# Substitutions in a minibinder against CutA1

A leucine on a loop near the target's C-terminus offers a hydrophobic foothold beside helices rich in charged side chains. The target is a CutA1 divalent ion tolerance family protein from Pseudomonadota, and its partner is a helical minibinder of 70 residues. All structures and changes in binding described here are predictions, not measurements.

Target sequence: MIGDLPGDGSDIRLVYCPFADEEEARTIARTVVREQLAACANIMAPALAICHWQGELTETAEVPVLFKTALPQSKALVARIVHLHSYDEPAVLVLPVDYCPPSFRAWVMGQTLAID

Starting binder sequence: GFEAFIADAIRRAEGHGEVLRVLRRFREAYSNIEARARATSPSPEAADAFLQVIRESFREQIDEMLRALQ

Structure prediction before any mutation:
Amino acid sequence: MIGDLPGDGSDIRLVYCPFADEEEARTIARTVVREQLAACANIMAPALAICHWQGELTETAEVPVLFKTALPQSKALVARIVHLHSYDEPAVLVLPVDYCPPSFRAWVMGQTLAID
Amino acid sequence: GFEAFIADAIRRAEGHGEVLRVLRRFREAYSNIEARARATSPSPEAADAFLQVIRESFREQIDEMLRALQ
């Protein structure tokens, strides 16, 4: 079904970033939505991050957030998250969206500073 | 600076109501972002570095919007 759509994908982006705790996640999510850099943010249940750090296998509890935004706002949104994040080098990832229903796309464009 | 850039963009969009509405949103959003960034940043340098990225991103979008009026 999705593979039958035009090949260039949409101009919607997801931005994924884990945060140290729920308070930080909520504060940053509220900020970037108010600033119209993101249309919304889904604050997820806590997750364990398992990584090598300084030669050790570590486990850290984090709160992942999935932000929804327009492509033109992606760079600004990433910059704002990095600016506000408690980590020096936060894991902020921009993910493409192959397809988005037109009404939801229109909503995202209207909730951000994107031009439609 | 950036305020002058937006003022010029608004002037150039005269007669294009939809674009004018969007440009006014950019101006208001930037003012709010700048105020919050300066109030909450760990240093003026950190705020300035962040705001430069915002200004570059907003300039690119506004320039594209104005080109589309041609």

Each variant is made from the running best, initially the starting design, and compared with it.

## F26M

F26M, in the binder's second helix, ranks about the same as the start. Phenylalanine and methionine both rest against target L113, suggesting that this contact does not require an aromatic ring. The running best keeps F26.

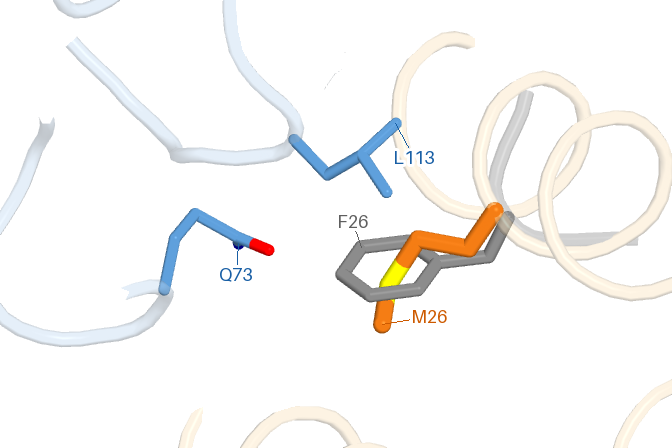
F26M near target Q73 and L113, with the old side chain gray, the new one orange and target residues blue. Throughout, dashed lines are the polar contacts of just the one model drawn; the text goes by what most predictions agree on, which may be fewer bonds.

## E56P

E56P, in the third helix, is strongly disfavored by the calculation. The glutamate only grazes target K75, and the variant cannot be placed reliably. Proline lacks the backbone amide hydrogen that a helix needs, so the likely cost is a distorted helix.

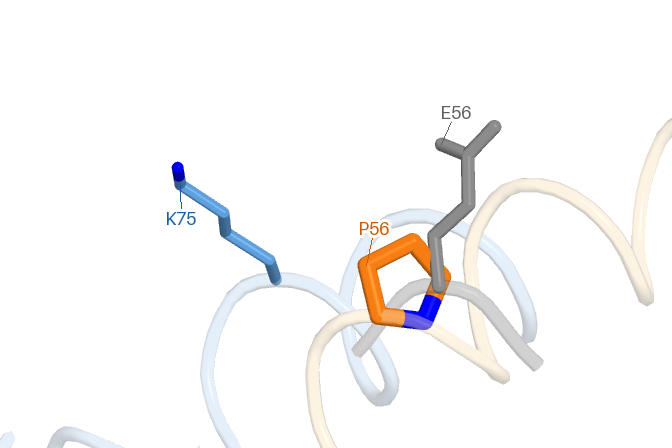
E56P beside target K75.

## A29L

The predicted effect of A29L, in the second helix, is negative. Alanine lies against target L113, while the leucine variant yields no trustworthy arrangement to inspect. Leucine may reach too far for the space available.

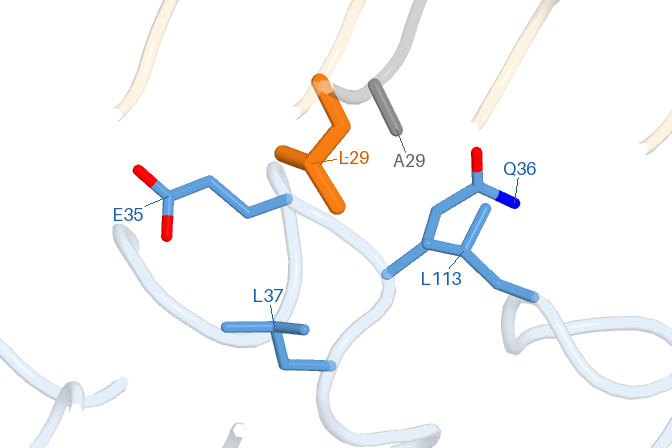
A29L with target E35, Q36, L37 and L113.

## R25K

R25K, in the second helix, leaves the ranking essentially unchanged. Lysine preserves arginine's contact with target L113 and its hydrogen bonds to the target backbone at G110 and T112, but loses the one to Q36. Another long, positive side chain appears adequate, though R25 stays.

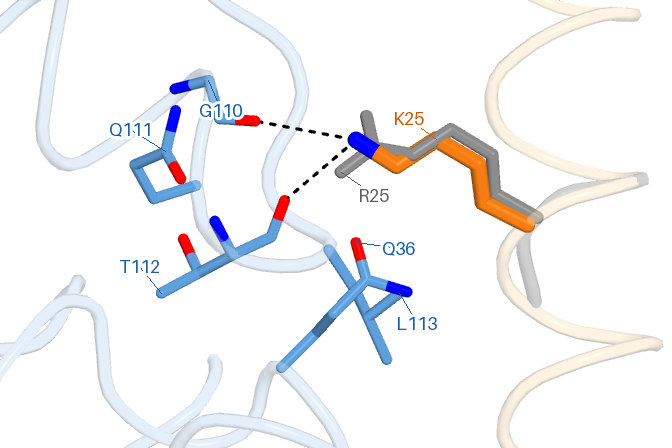
R25K with target Q36, G110, Q111, T112 and L113.

## F50W

With F50W, in the third helix, the design ranks far worse. Phenylalanine covers a helical patch formed by target A79, R80 and H83. The tryptophan complex is too uncertain to interpret, but the larger ring may not fit there.

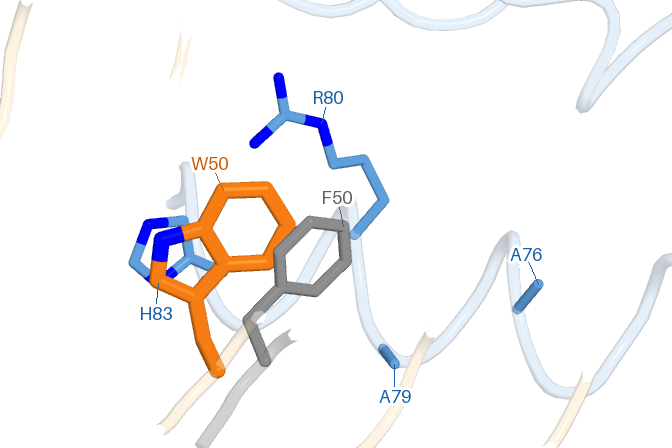
F50W with target A76, A79, R80 and H83.

## F26L

The calculation disfavors F26L. The original ring meets target L113, whereas no dependable placement emerges with leucine. Since methionine is tolerated, hydrophobicity alone seems insufficient, and leucine's branched shape may be the difficulty.

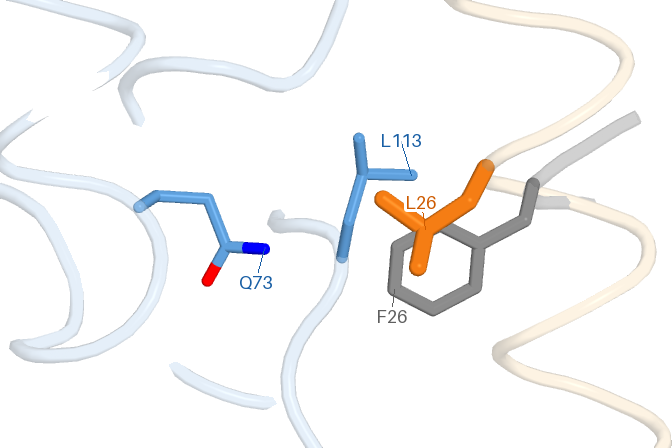
F26L near target Q73 and L113.

## R36D

R36D, in the second helix, ranks far better and becomes the running best. Arginine lies against target E35 and forms a salt bridge with it, but sits close to the positive target R80. Aspartate reverses the arrangement, pairing with R80 while approaching the negative E35. Each residue thus has an attractive and a repulsive neighbor, and the result suggests that complementing R80 matters more.

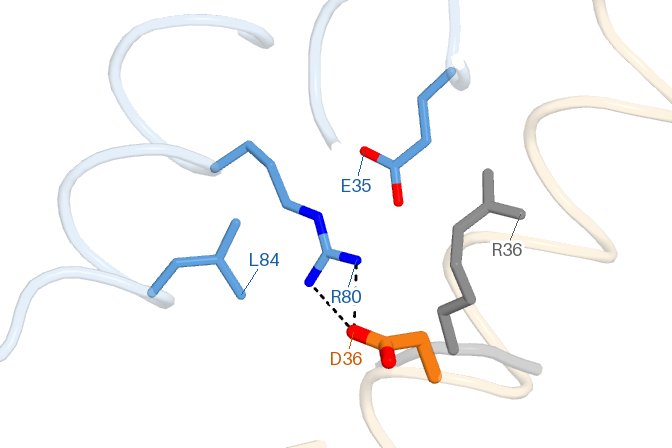
R36D with target E35, R80 and L84.

## A29V

A29V is favored by the calculation and joins R36D in the running best. Valine retains alanine's contact with target L113 and also reaches target E35. Elsewhere, binder R25 settles against target Q36, and binder E60 gains a salt bridge to target K75. Compact valine plausibly fills a space that leucine overfills, although leucine was assessed before R36D was present.

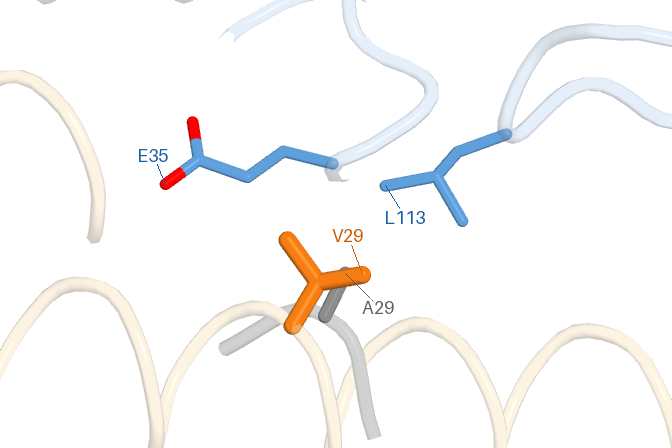
A29V with target E35 and L113.

## R25H

For R25H, the predicted effect is strongly negative. In the running best, arginine stretches along target Q36 and L113, both of which histidine scarcely reaches. A shorter, mostly neutral ring probably lacks the length and charge that arginine and lysine share.

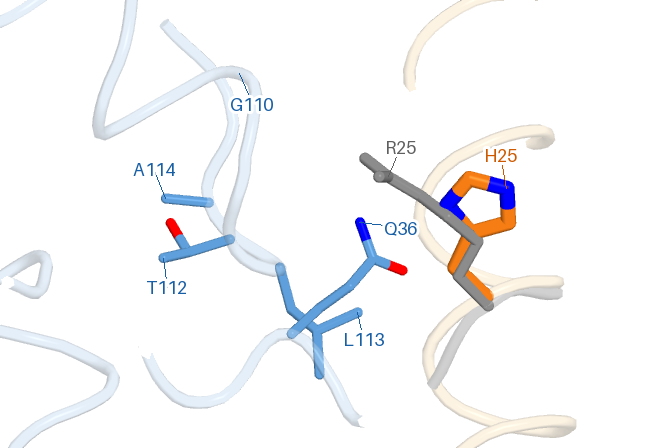
R25H with target Q36, G110, T112, L113 and A114.

## F26M with A29V and R36D

F26M, now made alongside V29 and D36, ranks better and is carried forward. Methionine touches target L113 just as phenylalanine does, so that contact alone does not explain the gain. New contacts appear elsewhere, between binder V22 and target L113 and between binder S57 and target K75. The flexible side chain may let the altered interface settle more closely. A substitution that is neutral in one background can therefore deserve another look in the next.

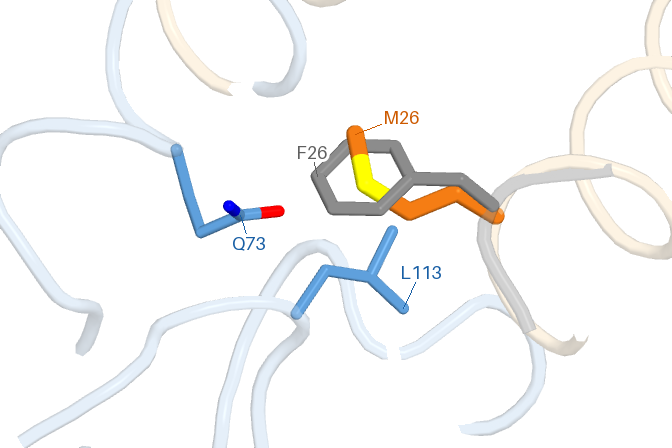
F26M in the A29V and R36D background, near target Q73 and L113.

## M65S

M65S, in the third helix, is neither favored nor disfavored, and M65 stays. Like methionine, serine touches target I115, which binder V19 now also meets. Meanwhile, binder R25 loses its packing against target Q36, and binder E60 loses its salt bridge to target K75. These changes may roughly cancel.

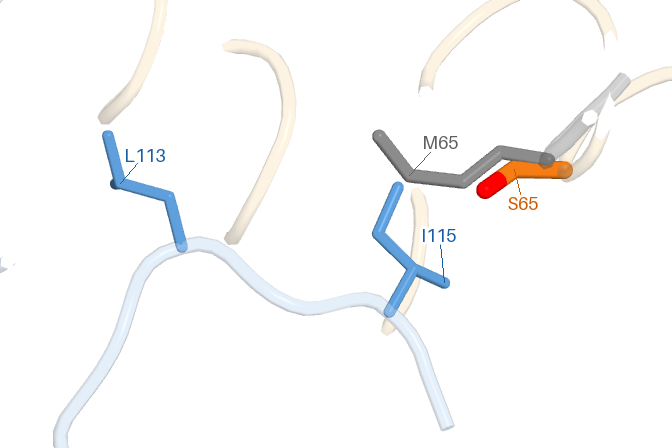
M65S with target L113 and I115.

## A37Y

A37Y, in the second helix, ranks far worse. Alanine only brushes target H83, whereas tyrosine presses against both H83 and R80, and binder F50 loses its own contact with target R80. The added ring appears to compete for a surface that is already occupied.

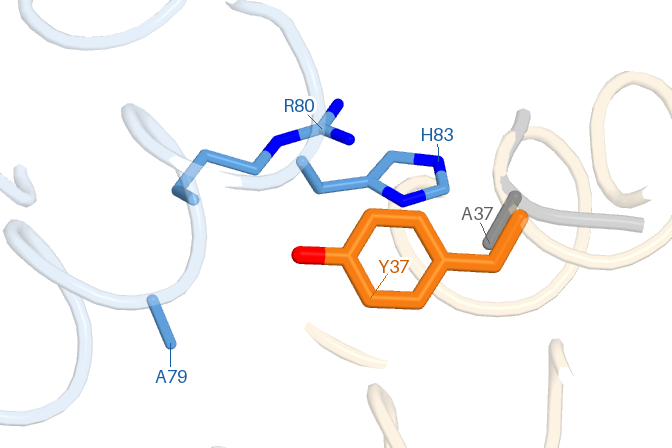
A37Y with target A79, R80 and H83.

## S57M

The calculation strongly disfavors S57M, in the third helix. Serine fits against target K75 and A76, and methionine extends that footprint to A79. However, binder V53 loses contact with target A79, and the salt bridge from binder E60 to target K75 disappears. The extra bulk probably displaces its neighbors.

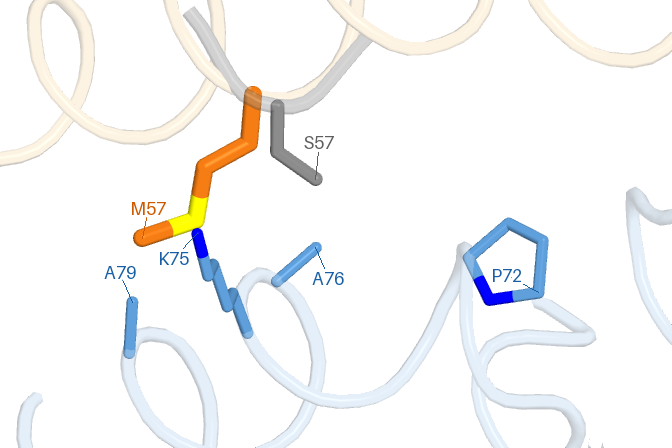
S57M with target P72, K75, A76 and A79.

## A37Q

A37Q has a large negative predicted effect. Glutamine turns alanine's marginal contact with target H83 into packing and a hydrogen bond, so the contacts do not explain the drop. Taken with tyrosine, the result suggests that this position needs to stay small.

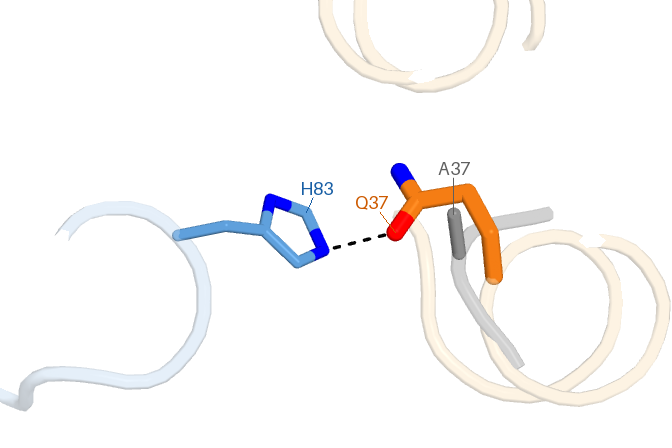
A37Q beside target H83.

## D36E

D36E ranks level with the running best, which keeps aspartate. Both acids form a salt bridge with target R80. The longer glutamate also comes close to the like charge of target E35, which aspartate no longer does in this background, and binder R25 stops packing against target Q36. Negative charge seems to matter more than exact length.

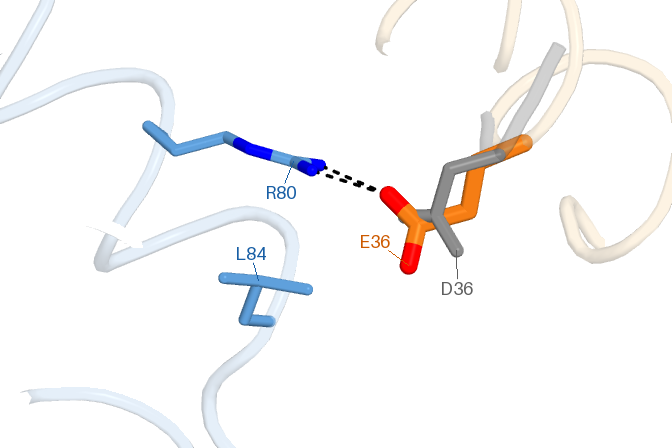
D36E with target R80 and L84.

## R25W

R25W is heavily disfavored by the calculation. Tryptophan keeps the hydrogen bond to target Q36 and the packing against Q36 and L113. It gives up the positive charge, along with the hydrogen bond that arginine makes in this model to the backbone of target R34. As with histidine, a ring seems a poor replacement for a flexible, charged chain able to reach backbone oxygens.

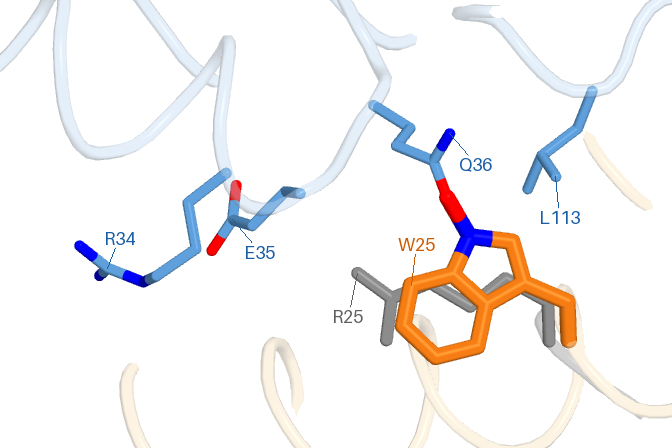
R25W with target R34, E35, Q36 and L113.

## F26M, A29V and R36D together

The best design overall carries F26M, A29V and R36D. It ranks far better than the start, and its interface is predicted with confidence.

Final binder sequence: GFEAFIADAIRRAEGHGEVLRVLRRMREVYSNIEADARATSPSPEAADAFLQVIRESFREQIDEMLRALQ

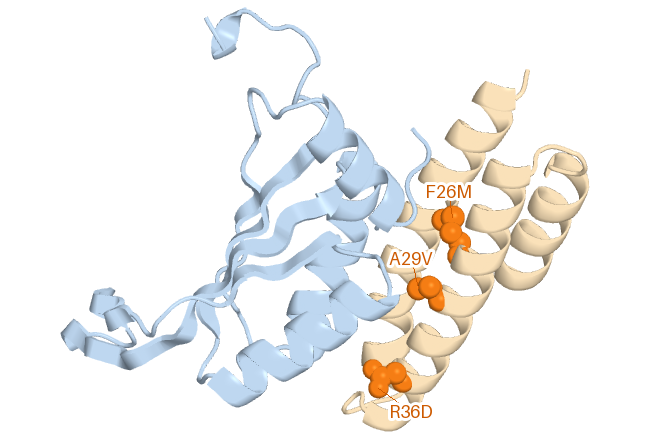
The final complex, with the target pale blue, the binder pale orange and the side chains from F26M, A29V and R36D as orange spheres.

## What this target wants from a binder

The predictions favor a hydrophobic cradle around target L113, built from binder V22, M26, V29 and F58. Shape appears to count: methionine suits position 26 once V29 and D36 are present, and valine suits 29, while leucine is disfavored at either position in the starting design. Alongside them, position 25 calls for a long, positive hydrogen-bond donor.

Opposite target R80, the calculation prefers an acid at binder position 36, either aspartate or glutamate. Binder F50 covers target A79, R80 and H83, with I33, V53 and I54 adding hydrophobic contacts to the target's helices. Binder E60 and Q61 make polar links to target K75 and Q73, respectively, although no substitution tests them directly. Binder position 65 accepts methionine or serine.

The predictions argue against bulk at binder positions 37 and 57, tryptophan at 50, histidine or tryptophan at 25, and proline at 56. On this surface, a side chain can make additional contacts and still lower the predicted affinity.